Recognition of a halobacterial kinase by a nanobody

A protein surface crowded with charges of both signs is difficult to bind. Each charged group is already well solvated, and a partner that displaces the water has to offer something in return. The site considered here, on an adenylylsulfate kinase or related kinase from Halobacteria, is a largely helical face where acidic and basic side chains lie among a few nonpolar ones.

The target sequence is: MAGTPLDVDARPRSDEPDDTDQPWLVVLCGLPGVGKSTVAEFVAERIDARRLRTDVVRKELYDDPQYTDEEIASVYRELFERTETAVKRGESIVLDGTFAERKRRRAVREIAAESEAAFRLLEVVCERSVAEERIADRGEGMSDADVEVYRQFREEFHPIEMYHVAIDNSGSAAATREQVARTFPES

The starting nanobody sequence is: EVQLVESGGGLVKPGGSLRLSCAASGFTFGDFVMAWFRQAPGKEREFVSAIRTFGRTRYADSVKGRFTISRDNAKNSLYLQMNSLRAEDTAVYYCAADREQFLLSEEEEDYDYWGQGTLVTVSS

This is the structural model for those sequences.
């Protein structure tokens, strides 16, 4: 018995011509340290998409971000405006951010529906020990404050209550790329 | 302090029309998605319509073609023109606002601010 139906989300191929080549709109979500940006790069390469990132948009809008609710809302608003414009022009887009709140994940699905784009949500996951090691390797080690912020993210991450594909980024880059290739066949 | 105050409710015959208004204060109106929800007696509150700052709208299937949402950003006001009213449109109508302006959400938990409602009764 094949045991992994949730990992199969490619559109069925048909022998009949497909009259429409839809752009992709792909959104990632996941905790800090799981490697969302790496997965986003692999997906963008696989489907020939442009990557739009919340951290880049934030730096463009704010020299010294304070992460207030107003600032966070402005970053996502700007991201979504750019996404809608690009996808309506036929461009494939990969969104790289935390997307911890379900309403923001739903917003991307709505943009895709209104723009007649193919939609996919990817949850990037990683074993905790691997994620913690990767965070520590970025710099000067985790302080007690950094650990507390990480725990808060884990507790505040809204359950994913819509169809999604999990990408396990605990292993090698090749293993991750293989999962991406299975998710987006025919590229 | 944020306030949303609905007005314009009342008694109307089937087939008639009403226009609801919502006066908003305490936030930058143009940065918010505005919506109408309604709650009939004994039922859960349900989505009616939503509008972004610049033109994009969404309607529940049950009201599409009969109701028109609009806003006047200079007057900080939201409107709902209700035509061809039916008995099933009887409900308390609520104005709602969501700081996340891009999303035209149908989910009531996505809206941060709510008015106290205005009653619409469609009856002979």
């Amino acid at each position: 018995m094949a045991g992994t139906p949730l990992d199969v989300d490619a559109r069925p191929r048909s022998d009949e011509p497909d009259d429409t080549d839809q752009p992709w709109l792909v959104v990632l979500c996941g905790l800090p340290g799981v490697g969302k940006s790496t997965v986003a790069e692999f997906v963008a390469e696989r489907i020939d998409a442009r990557r739009l990132r919340t951290d880049v948009v934030r730096k463009e809008l704010y020299d010294d971000p304070q992460y207030t609710d107003e600032e966070i809302a402005s970053v996502y608003r700007e991201l979504f405006e750019r996404t809608e414009t690009a996808v309506k022009r036929g461009e494939s887009i990969v969104l790289d951010g935390t997307f911890a709140e379900r309403k923001r994940r739903r917003a991307v699905r709505e943009i895709a529906a209104e723009s007649e784009a193919a939609f996919r949500l990817l949850e990037v996951v990683c074993e905790r020990s691997v994620a913690e090691e990767r965070i520590a390797d970025r710099g000067e080690g985790m302080s007690d404050a950094d650990v507390e912020v990480y725990r808060q993210f884990r507790e505040e991450f809204h359950p994913i209550e819509m169809y999604h594909v999990a990408i396990d980024n605990s292993g090698s880059a090749a293993a991750t790329r293989e999962q991406v290739a299975r998710t987006f066949p025919e590229s | 302090e944020v306030q949303l105050v609905e007005s314009g409710g009342g008694l109307v015959k089937p087939g008639g029309s009403l226009r609801l208004s919502c006066a908003a204060s305490g936030f930058t109106f143009g940065d918010f998605v505005m919506a109408w929800f309604r709650q009939a007696p004994g039922k859960e509150r349900e989505f009616v319509s939503a509008i972004r700052t610049f033109g994009r709208t969404r309607y529940a299937d049950s009201v599409k073609g009969r109701f028109t949402i609009s806003r006047d950003n200079a007057k900080n006001s939201l409107y709902l023109q209700m035509n061809s009213l039916r008995a099933e449109d009887t409900a308390v109508y609520y104005c709602a606002a969501d700081r996340e302006q891009f999303l035209l959400s149908e989910e009531e938990e996505d809206y941060d601010y709510w008015g106290q409602g205005t009653l619409v009764t469609v009856s002979s």

All structures and effects on binding described here are computed predictions, not laboratory measurements. Residues are numbered sequentially along each chain, without an antibody numbering scheme. Each candidate is made from the best design so far, called the template, and is compared with it.

In the starting model, the binder's CDR2 loop sets Arg56 and Arg58 against target glutamates. Its CDR3 loop supplies the nonpolar Phe102 and Leu103, along with Asp98 and Asp110, which pair with target Lys103 and Arg106, respectively.

The predicted binding verdict on L103Y in the binder: worsened. The template's leucine rests against target Lys103 and Ala107. The tyrosine candidate cannot be placed reliably on the target, so its contacts are unknown, although a longer, rigid ring may be hard to fit so close to a helix.

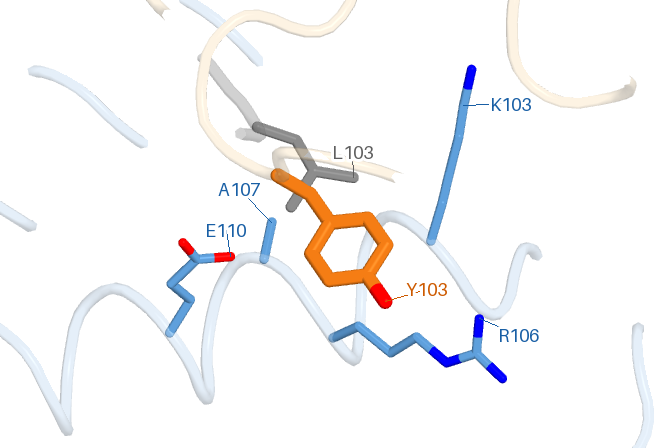
Binder mutation L103Y is shown with the old side chain in gray, the new one in orange, and target Lys103, Arg106, Ala107 and Glu110 in blue. Throughout, dashed lines are the polar contacts of just the one model drawn; the discussion ignores those that don't recur across predictions.

Consider R56N together with Q101Y. The pair is predicted to hurt binding. Binder Arg56 forms salt bridges with target Glu84 and Glu114, while binder Gln101 only grazes target Arg77. Asparagine gives up both charge and reach, and tyrosine adds bulk, but no dependable complex emerges and the two effects cannot be separated.

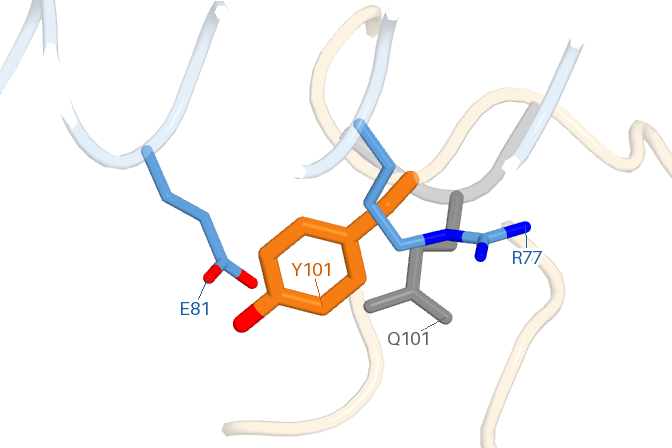
Binder mutation Q101Y is shown beside target Arg77 and Glu81.

Set against the template, E100D is computed to bind worse. Binder Glu100, in CDR3, makes only glancing contact with target Ala73. The shorter aspartate pairs with target Lys103 and Arg104, and binder Asp112 gains a salt bridge to the same lysine. However, the new carboxylate also lies near target Glu101, and that repulsion may outweigh the added attractions.

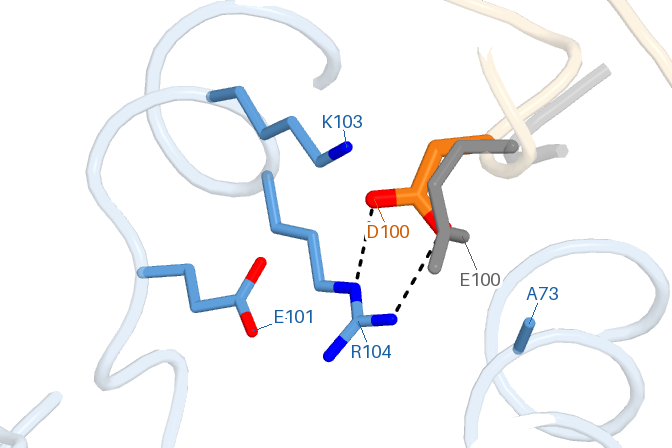
Binder mutation E100D is shown among target Ala73, Glu101, Lys103 and Arg104.

For D98N in the binder, the verdict is improved predicted binding. A salt bridge from CDR3 to target Lys103 becomes a hydrogen bond from a neutral amide of similar shape. Elsewhere, binder Arg52 gains a salt bridge to target Glu114, binder Arg56 leans on that glutamate while losing its bridge to target Glu84, and binder Glu100 settles against target Phe80. An amide costs less to desolvate than a carboxylate, which may let this acidic loop seat more favorably. The candidate becomes the template.

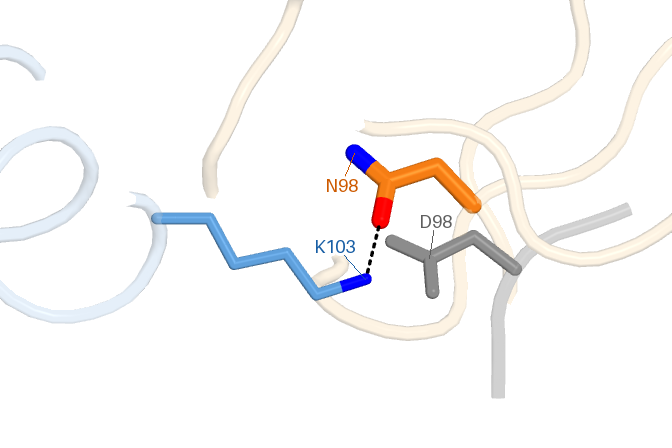
Binder mutation D98N is shown with target Lys103.

Take D112E next. It leaves predicted binding about the same. Either acid at this CDR3 position forms a salt bridge with target Lys103, whose flexible side chain can plausibly absorb the difference in length. Binder Glu100 loses its packing against that lysine at no evident cost, and the template keeps Asp112.

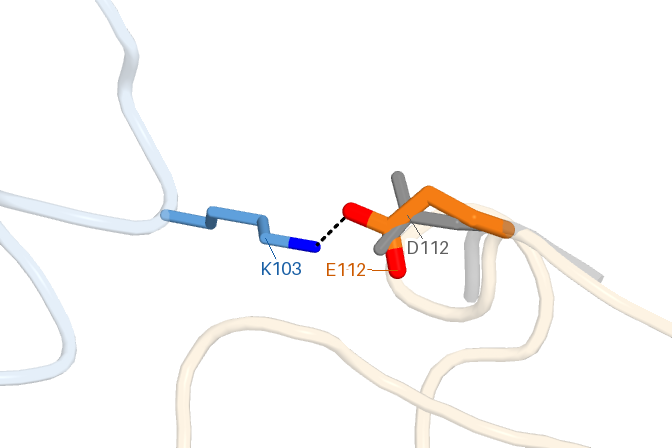
Binder mutation D112E is shown with target Lys103.

Compared with the template, the candidate carrying Q101N and F102I is modelled to bind worse. Either amide at binder position 101 lies against target Arg77. Binder Phe102 spreads across target Phe80, Glu81, Glu84 and Ile111, whereas isoleucine keeps the nonpolar partners and adds Ala107 but misses the glutamates. Binder Glu100 also shifts its packing from target Phe80 and Ala107 to Arg104. Losing the broad ring is a plausible cause, though neither mutation is tested alone.

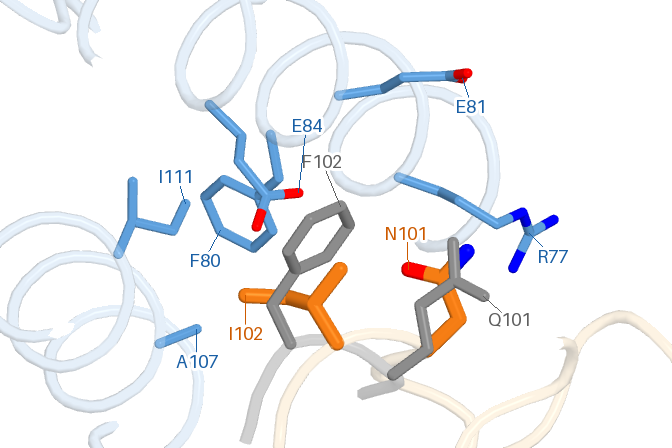
Binder mutations F102I and Q101N are shown with target Arg77, Phe80, Glu81, Glu84, Ala107 and Ile111.

The predicted binding verdict on E100F with E109W: greatly worsened. In the current template, binder Glu100 lies along target Phe80, Lys103 and Ala107 and pairs its charge with Arg104, a dual role that phenylalanine cannot fill. Binder Glu109 merely brushes target Arg102. The candidate has no trustworthy docked arrangement, and the harm cannot be traced to either aromatic group.

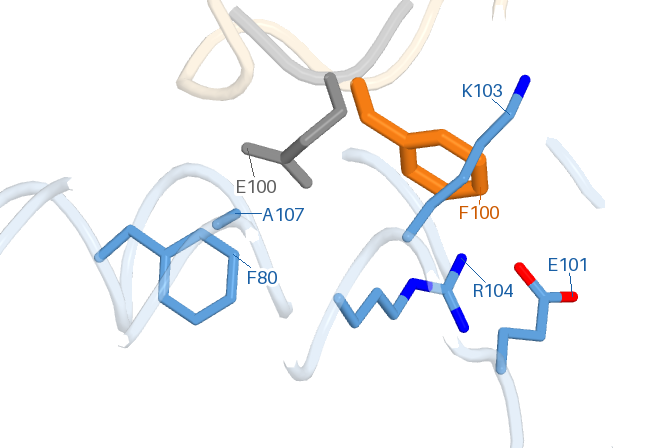
Binder mutation E100F is shown among target Phe80, Glu101, Lys103, Arg104 and Ala107.

Now consider F102M alone. It is expected to weaken binding. Methionine touches target Phe80, Glu81, Glu84 and Ile111 just as phenylalanine does, so the identity of the partners does not explain the loss. A rigid, flat ring probably packs better here than a flexible chain, which must give up freedom of motion on binding.

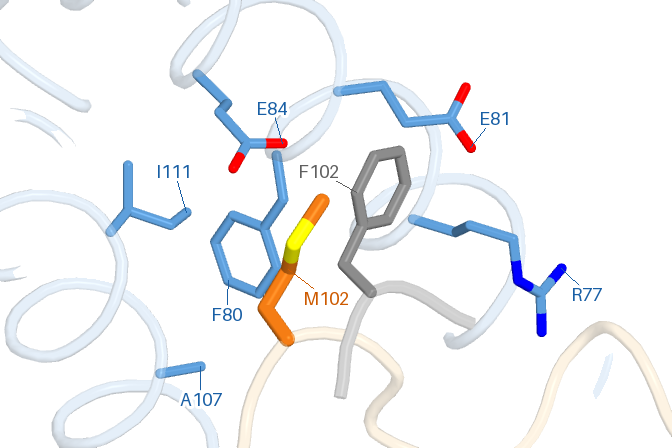
Binder mutation F102M is shown with target Arg77, Phe80, Glu81, Glu84, Ala107 and Ile111.

Relative to the template, R52D with L103G is computed to bind far worse. Binder Arg52 bridges to target Glu84 and Glu114, and binder Leu103 fits against target Lys103, Arg106 and Ala107. No credible complex is obtained for the candidate. One mutation reverses a charge that faces acids and the other removes a packing side chain, so either could be damaging.

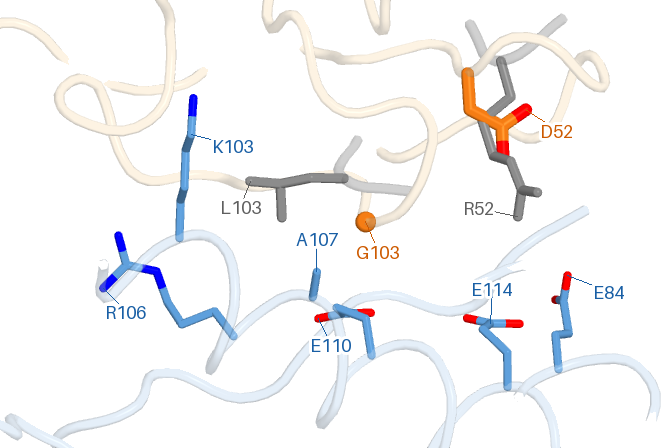
Binder mutations L103G and R52D are shown with target Glu84, Lys103, Arg106, Ala107, Glu110 and Glu114.

For F102H, E109M and D112E together, the verdict is weaker predicted binding. Histidine retains contact with target Phe80 and Ile111, but trades the packing along Glu81 and Glu84 for a hydrogen bond to Glu84. Binder Met109 rests on target Arg102, which the glutamate hardly reaches, and binder Glu112 keeps the bridge to target Lys103. Since D112E alone is about neutral, suspicion falls on the other mutations, perhaps on a polar ring beside nonpolar partners.

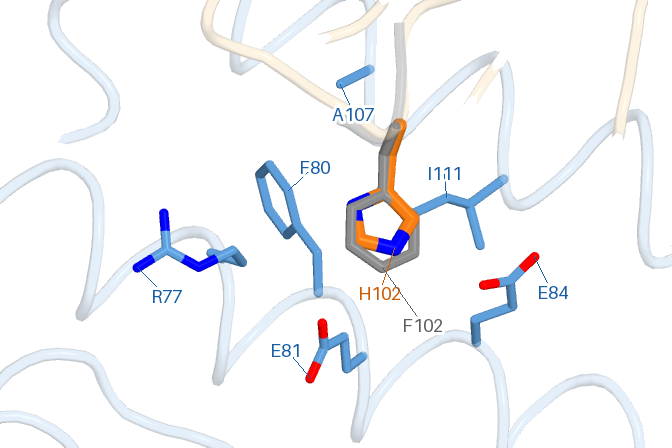
Binder mutation F102H is shown with target Arg77, Phe80, Glu81, Glu84, Ala107 and Ile111.

Turn to R56K, R99F and L103Y. Together they are predicted to hurt binding severely, and the candidate finds no reliable position on the target. Lysine keeps the charge with which binder Arg56 engages target Glu114 but has less reach, and binder Arg99 only skims target Ala73 and Lys103. Tyrosine at binder position 103 is unfavorable alone in the starting design, so it probably contributes here.

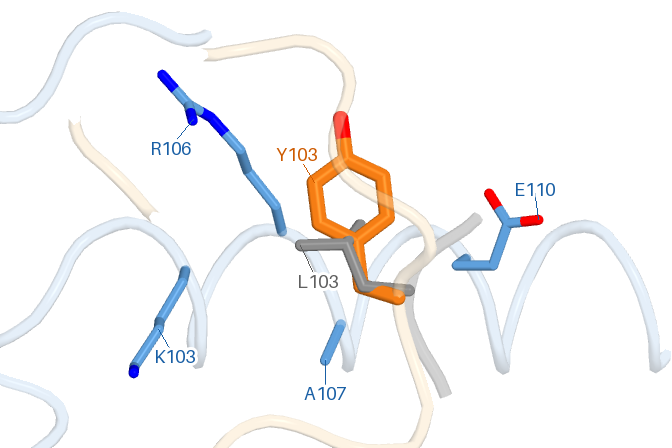
Binder mutation L103Y is shown with target Lys103, Arg106, Ala107 and Glu110.

Against the template, R56Y is about equivalent in modelled binding. The binder's arginine both lies against target Glu114 and pairs with its charge, whereas tyrosine forms a hydrogen bond to target Lys88. One polar interaction appears to compensate for another, suggesting that a positive charge is not essential here. The template retains Arg56.

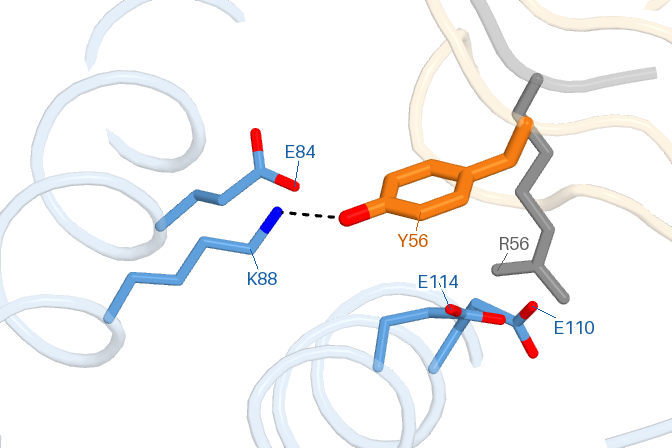
Binder mutation R56Y is shown with target Glu84, Lys88, Glu110 and Glu114.

The predicted binding verdict on D31N, F32Y and T53S: improved. In CDR1, binder Asn31 rests on target Arg77 as the aspartate does. Binder Phe32 has no lasting target contact, but tyrosine forms a hydrogen bond to target Glu70, which also gains a salt bridge from binder Arg99. Neither side chain at binder position 53 steadily touches the target. Engaging Glu70 is a likely source of the gain, though no mutation is isolated. All three enter the template.

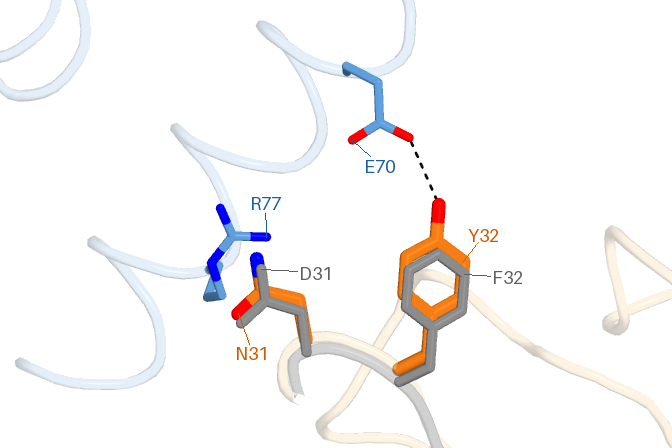
Binder mutations D31N and F32Y are shown with target Glu70 and Arg77.

Consider R56I with N98D. This pair is expected to weaken binding greatly. Isoleucine loses the arginine's hold on target Glu114 and finds no replacement. Binder Asp98 regains its salt bridge to target Lys103, but binder Glu100 slips from target Phe80 and Ala107 toward Ala73 and the like-charged Glu101, and binder Gln101 loses a hydrogen bond to target Glu81. Both the lost CDR2 contact and the undoing of D98N probably contribute.

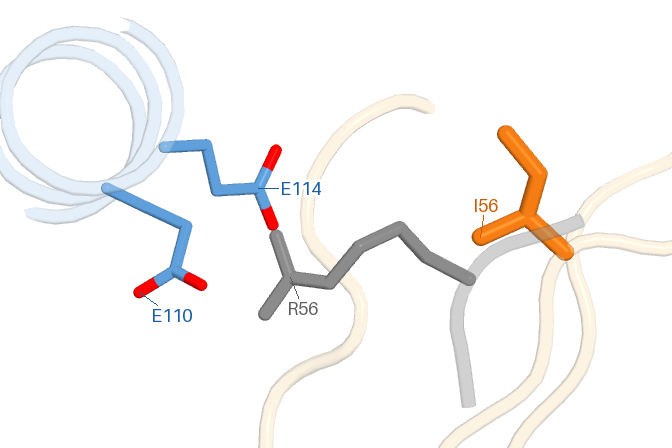
Binder mutation R56I is shown with target Glu110 and Glu114.

Compared with the template, R58D with F102I is computed to bind far worse. Binder Arg58 pairs with target Glu110, whereas aspartate, sharing that glutamate's charge, makes no stable contact. Isoleucine again keeps target Phe80 and Ile111 but misses Glu81 and Glu84, and binder Arg56 stops leaning on target Glu114. The losses in charge pairing and packing may add together.

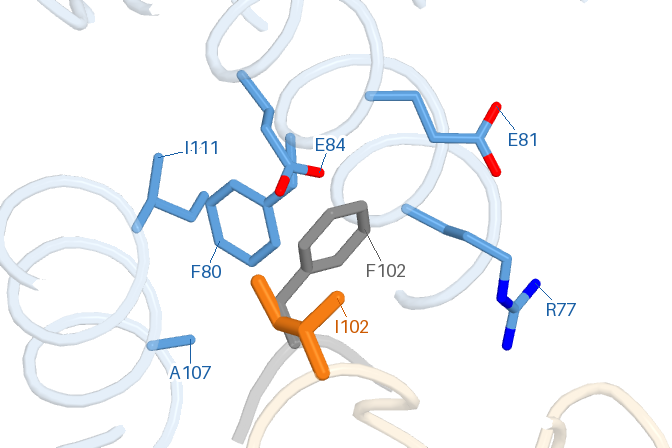
Binder mutation F102I is shown with target Arg77, Phe80, Glu81, Glu84, Ala107 and Ile111.

For R56H with E100F, the verdict is much weaker predicted binding. Histidine is shorter than arginine and mostly neutral, so it is probably a poorer partner for target Glu114. Phenylalanine cannot reproduce the salt bridge from binder Glu100 to target Arg104. The modelled complex is too uncertain to show what either new side chain does.

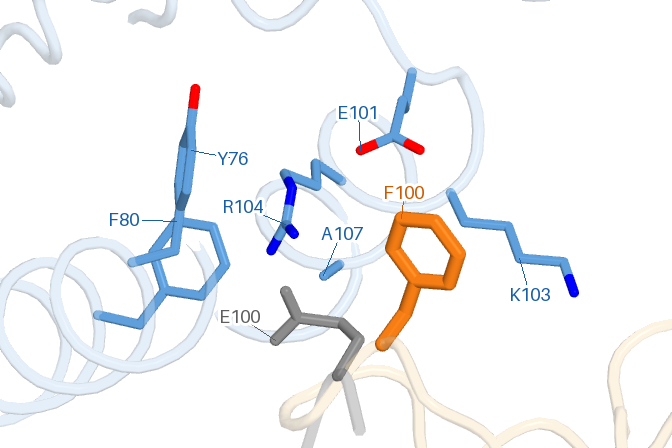
Binder mutation E100F is shown among target Tyr76, Phe80, Glu101, Lys103, Arg104 and Ala107.

Take F54D with Q101D. The pair is predicted to help binding. Binder position 54, in CDR2, has no persistent target contact before or after. Binder Gln101 lies against target Arg77 and hydrogen-bonds to Glu81, and aspartate gives up both. Binder Arg99 comes to rest on target Asp69, though also near the like charge of target Lys103. These contacts do not explain the gain, which may reflect loop shape or longer-range electrostatics. Both mutations join the template.

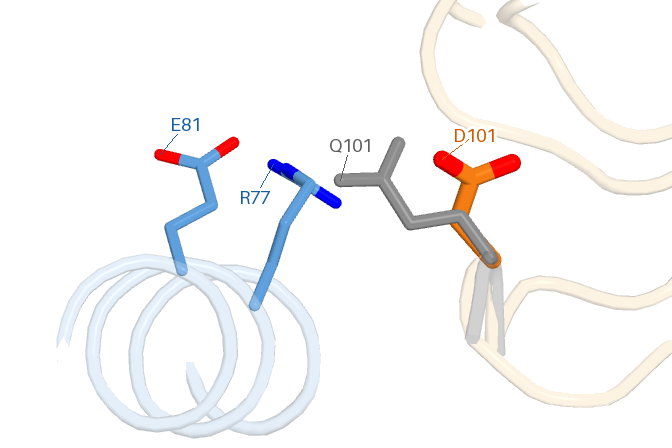
Binder mutation Q101D is shown beside target Arg77 and Glu81.

Relative to the template, L103Q is modelled to bind far worse. Leucine covers target Lys103, Arg106 and Ala107, while glutamine touches Ala107 and Glu110. Some contacts appear elsewhere, including a salt bridge from binder Arg58 to target Glu114, but binder Arg52 and Arg56 lose their bridges to target Glu84 and Glu114, respectively, and binder Asn31 leaves target Arg77. A compact nonpolar side chain here seems to hold the wider interface in register. The template keeps Leu103.

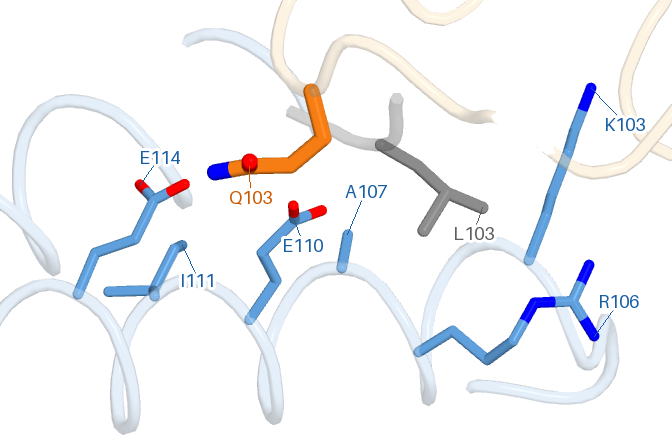
Binder mutation L103Q is shown with target Lys103, Arg106, Ala107, Glu110, Ile111 and Glu114.

The best design overall carries D31N, F32Y, T53S, F54D, D98N and Q101D. It is predicted to bind far better than the starting nanobody, with a confidently modelled interface.

Its sequence is: EVQLVESGGGLVKPGGSLRLSCAASGFTFGNYVMAWFRQAPGKEREFVSAIRSDGRTRYADSVKGRFTISRDNAKNSLYLQMNSLRAEDTAVYYCAANREDFLLSEEEEDYDYWGQGTLVTVSS

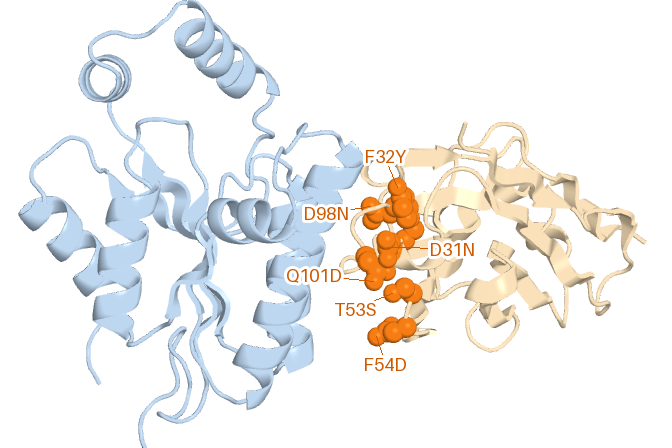
The whole final complex is shown with the target in pale blue, the binder in pale orange, and the side chains that differ from the start as orange spheres.

Against this target, the predictions favor a small nonpolar core in CDR3. Binder position 102 does best with phenylalanine over target Phe80 and Ile111, and binder position 103 with leucine against target Ala107 and the neighboring basic side chains. Binder position 100 prefers glutamate, which can both pack on target Phe80 and pair with Arg104, and binder position 98 prefers a neutral amide to an acid.

Around that core, the models favor complementary polar groups. Binder Arg52, Arg56 and Arg58 face target Glu84, Glu110 and Glu114, although tyrosine is tolerated at position 56. Binder Glu109, Asp110 and Asp112 pair with target Arg102, Arg106 and Lys103, respectively, and binder Tyr32 hydrogen-bonds to target Glu70. The predictions argue against replacing either nonpolar anchor or shortening binder Glu100 and, on the evidence of combined mutations only, against phenylalanine at position 100 or acids in place of the CDR2 arginines. They also caution that an added salt bridge need not improve binding on so charged a surface.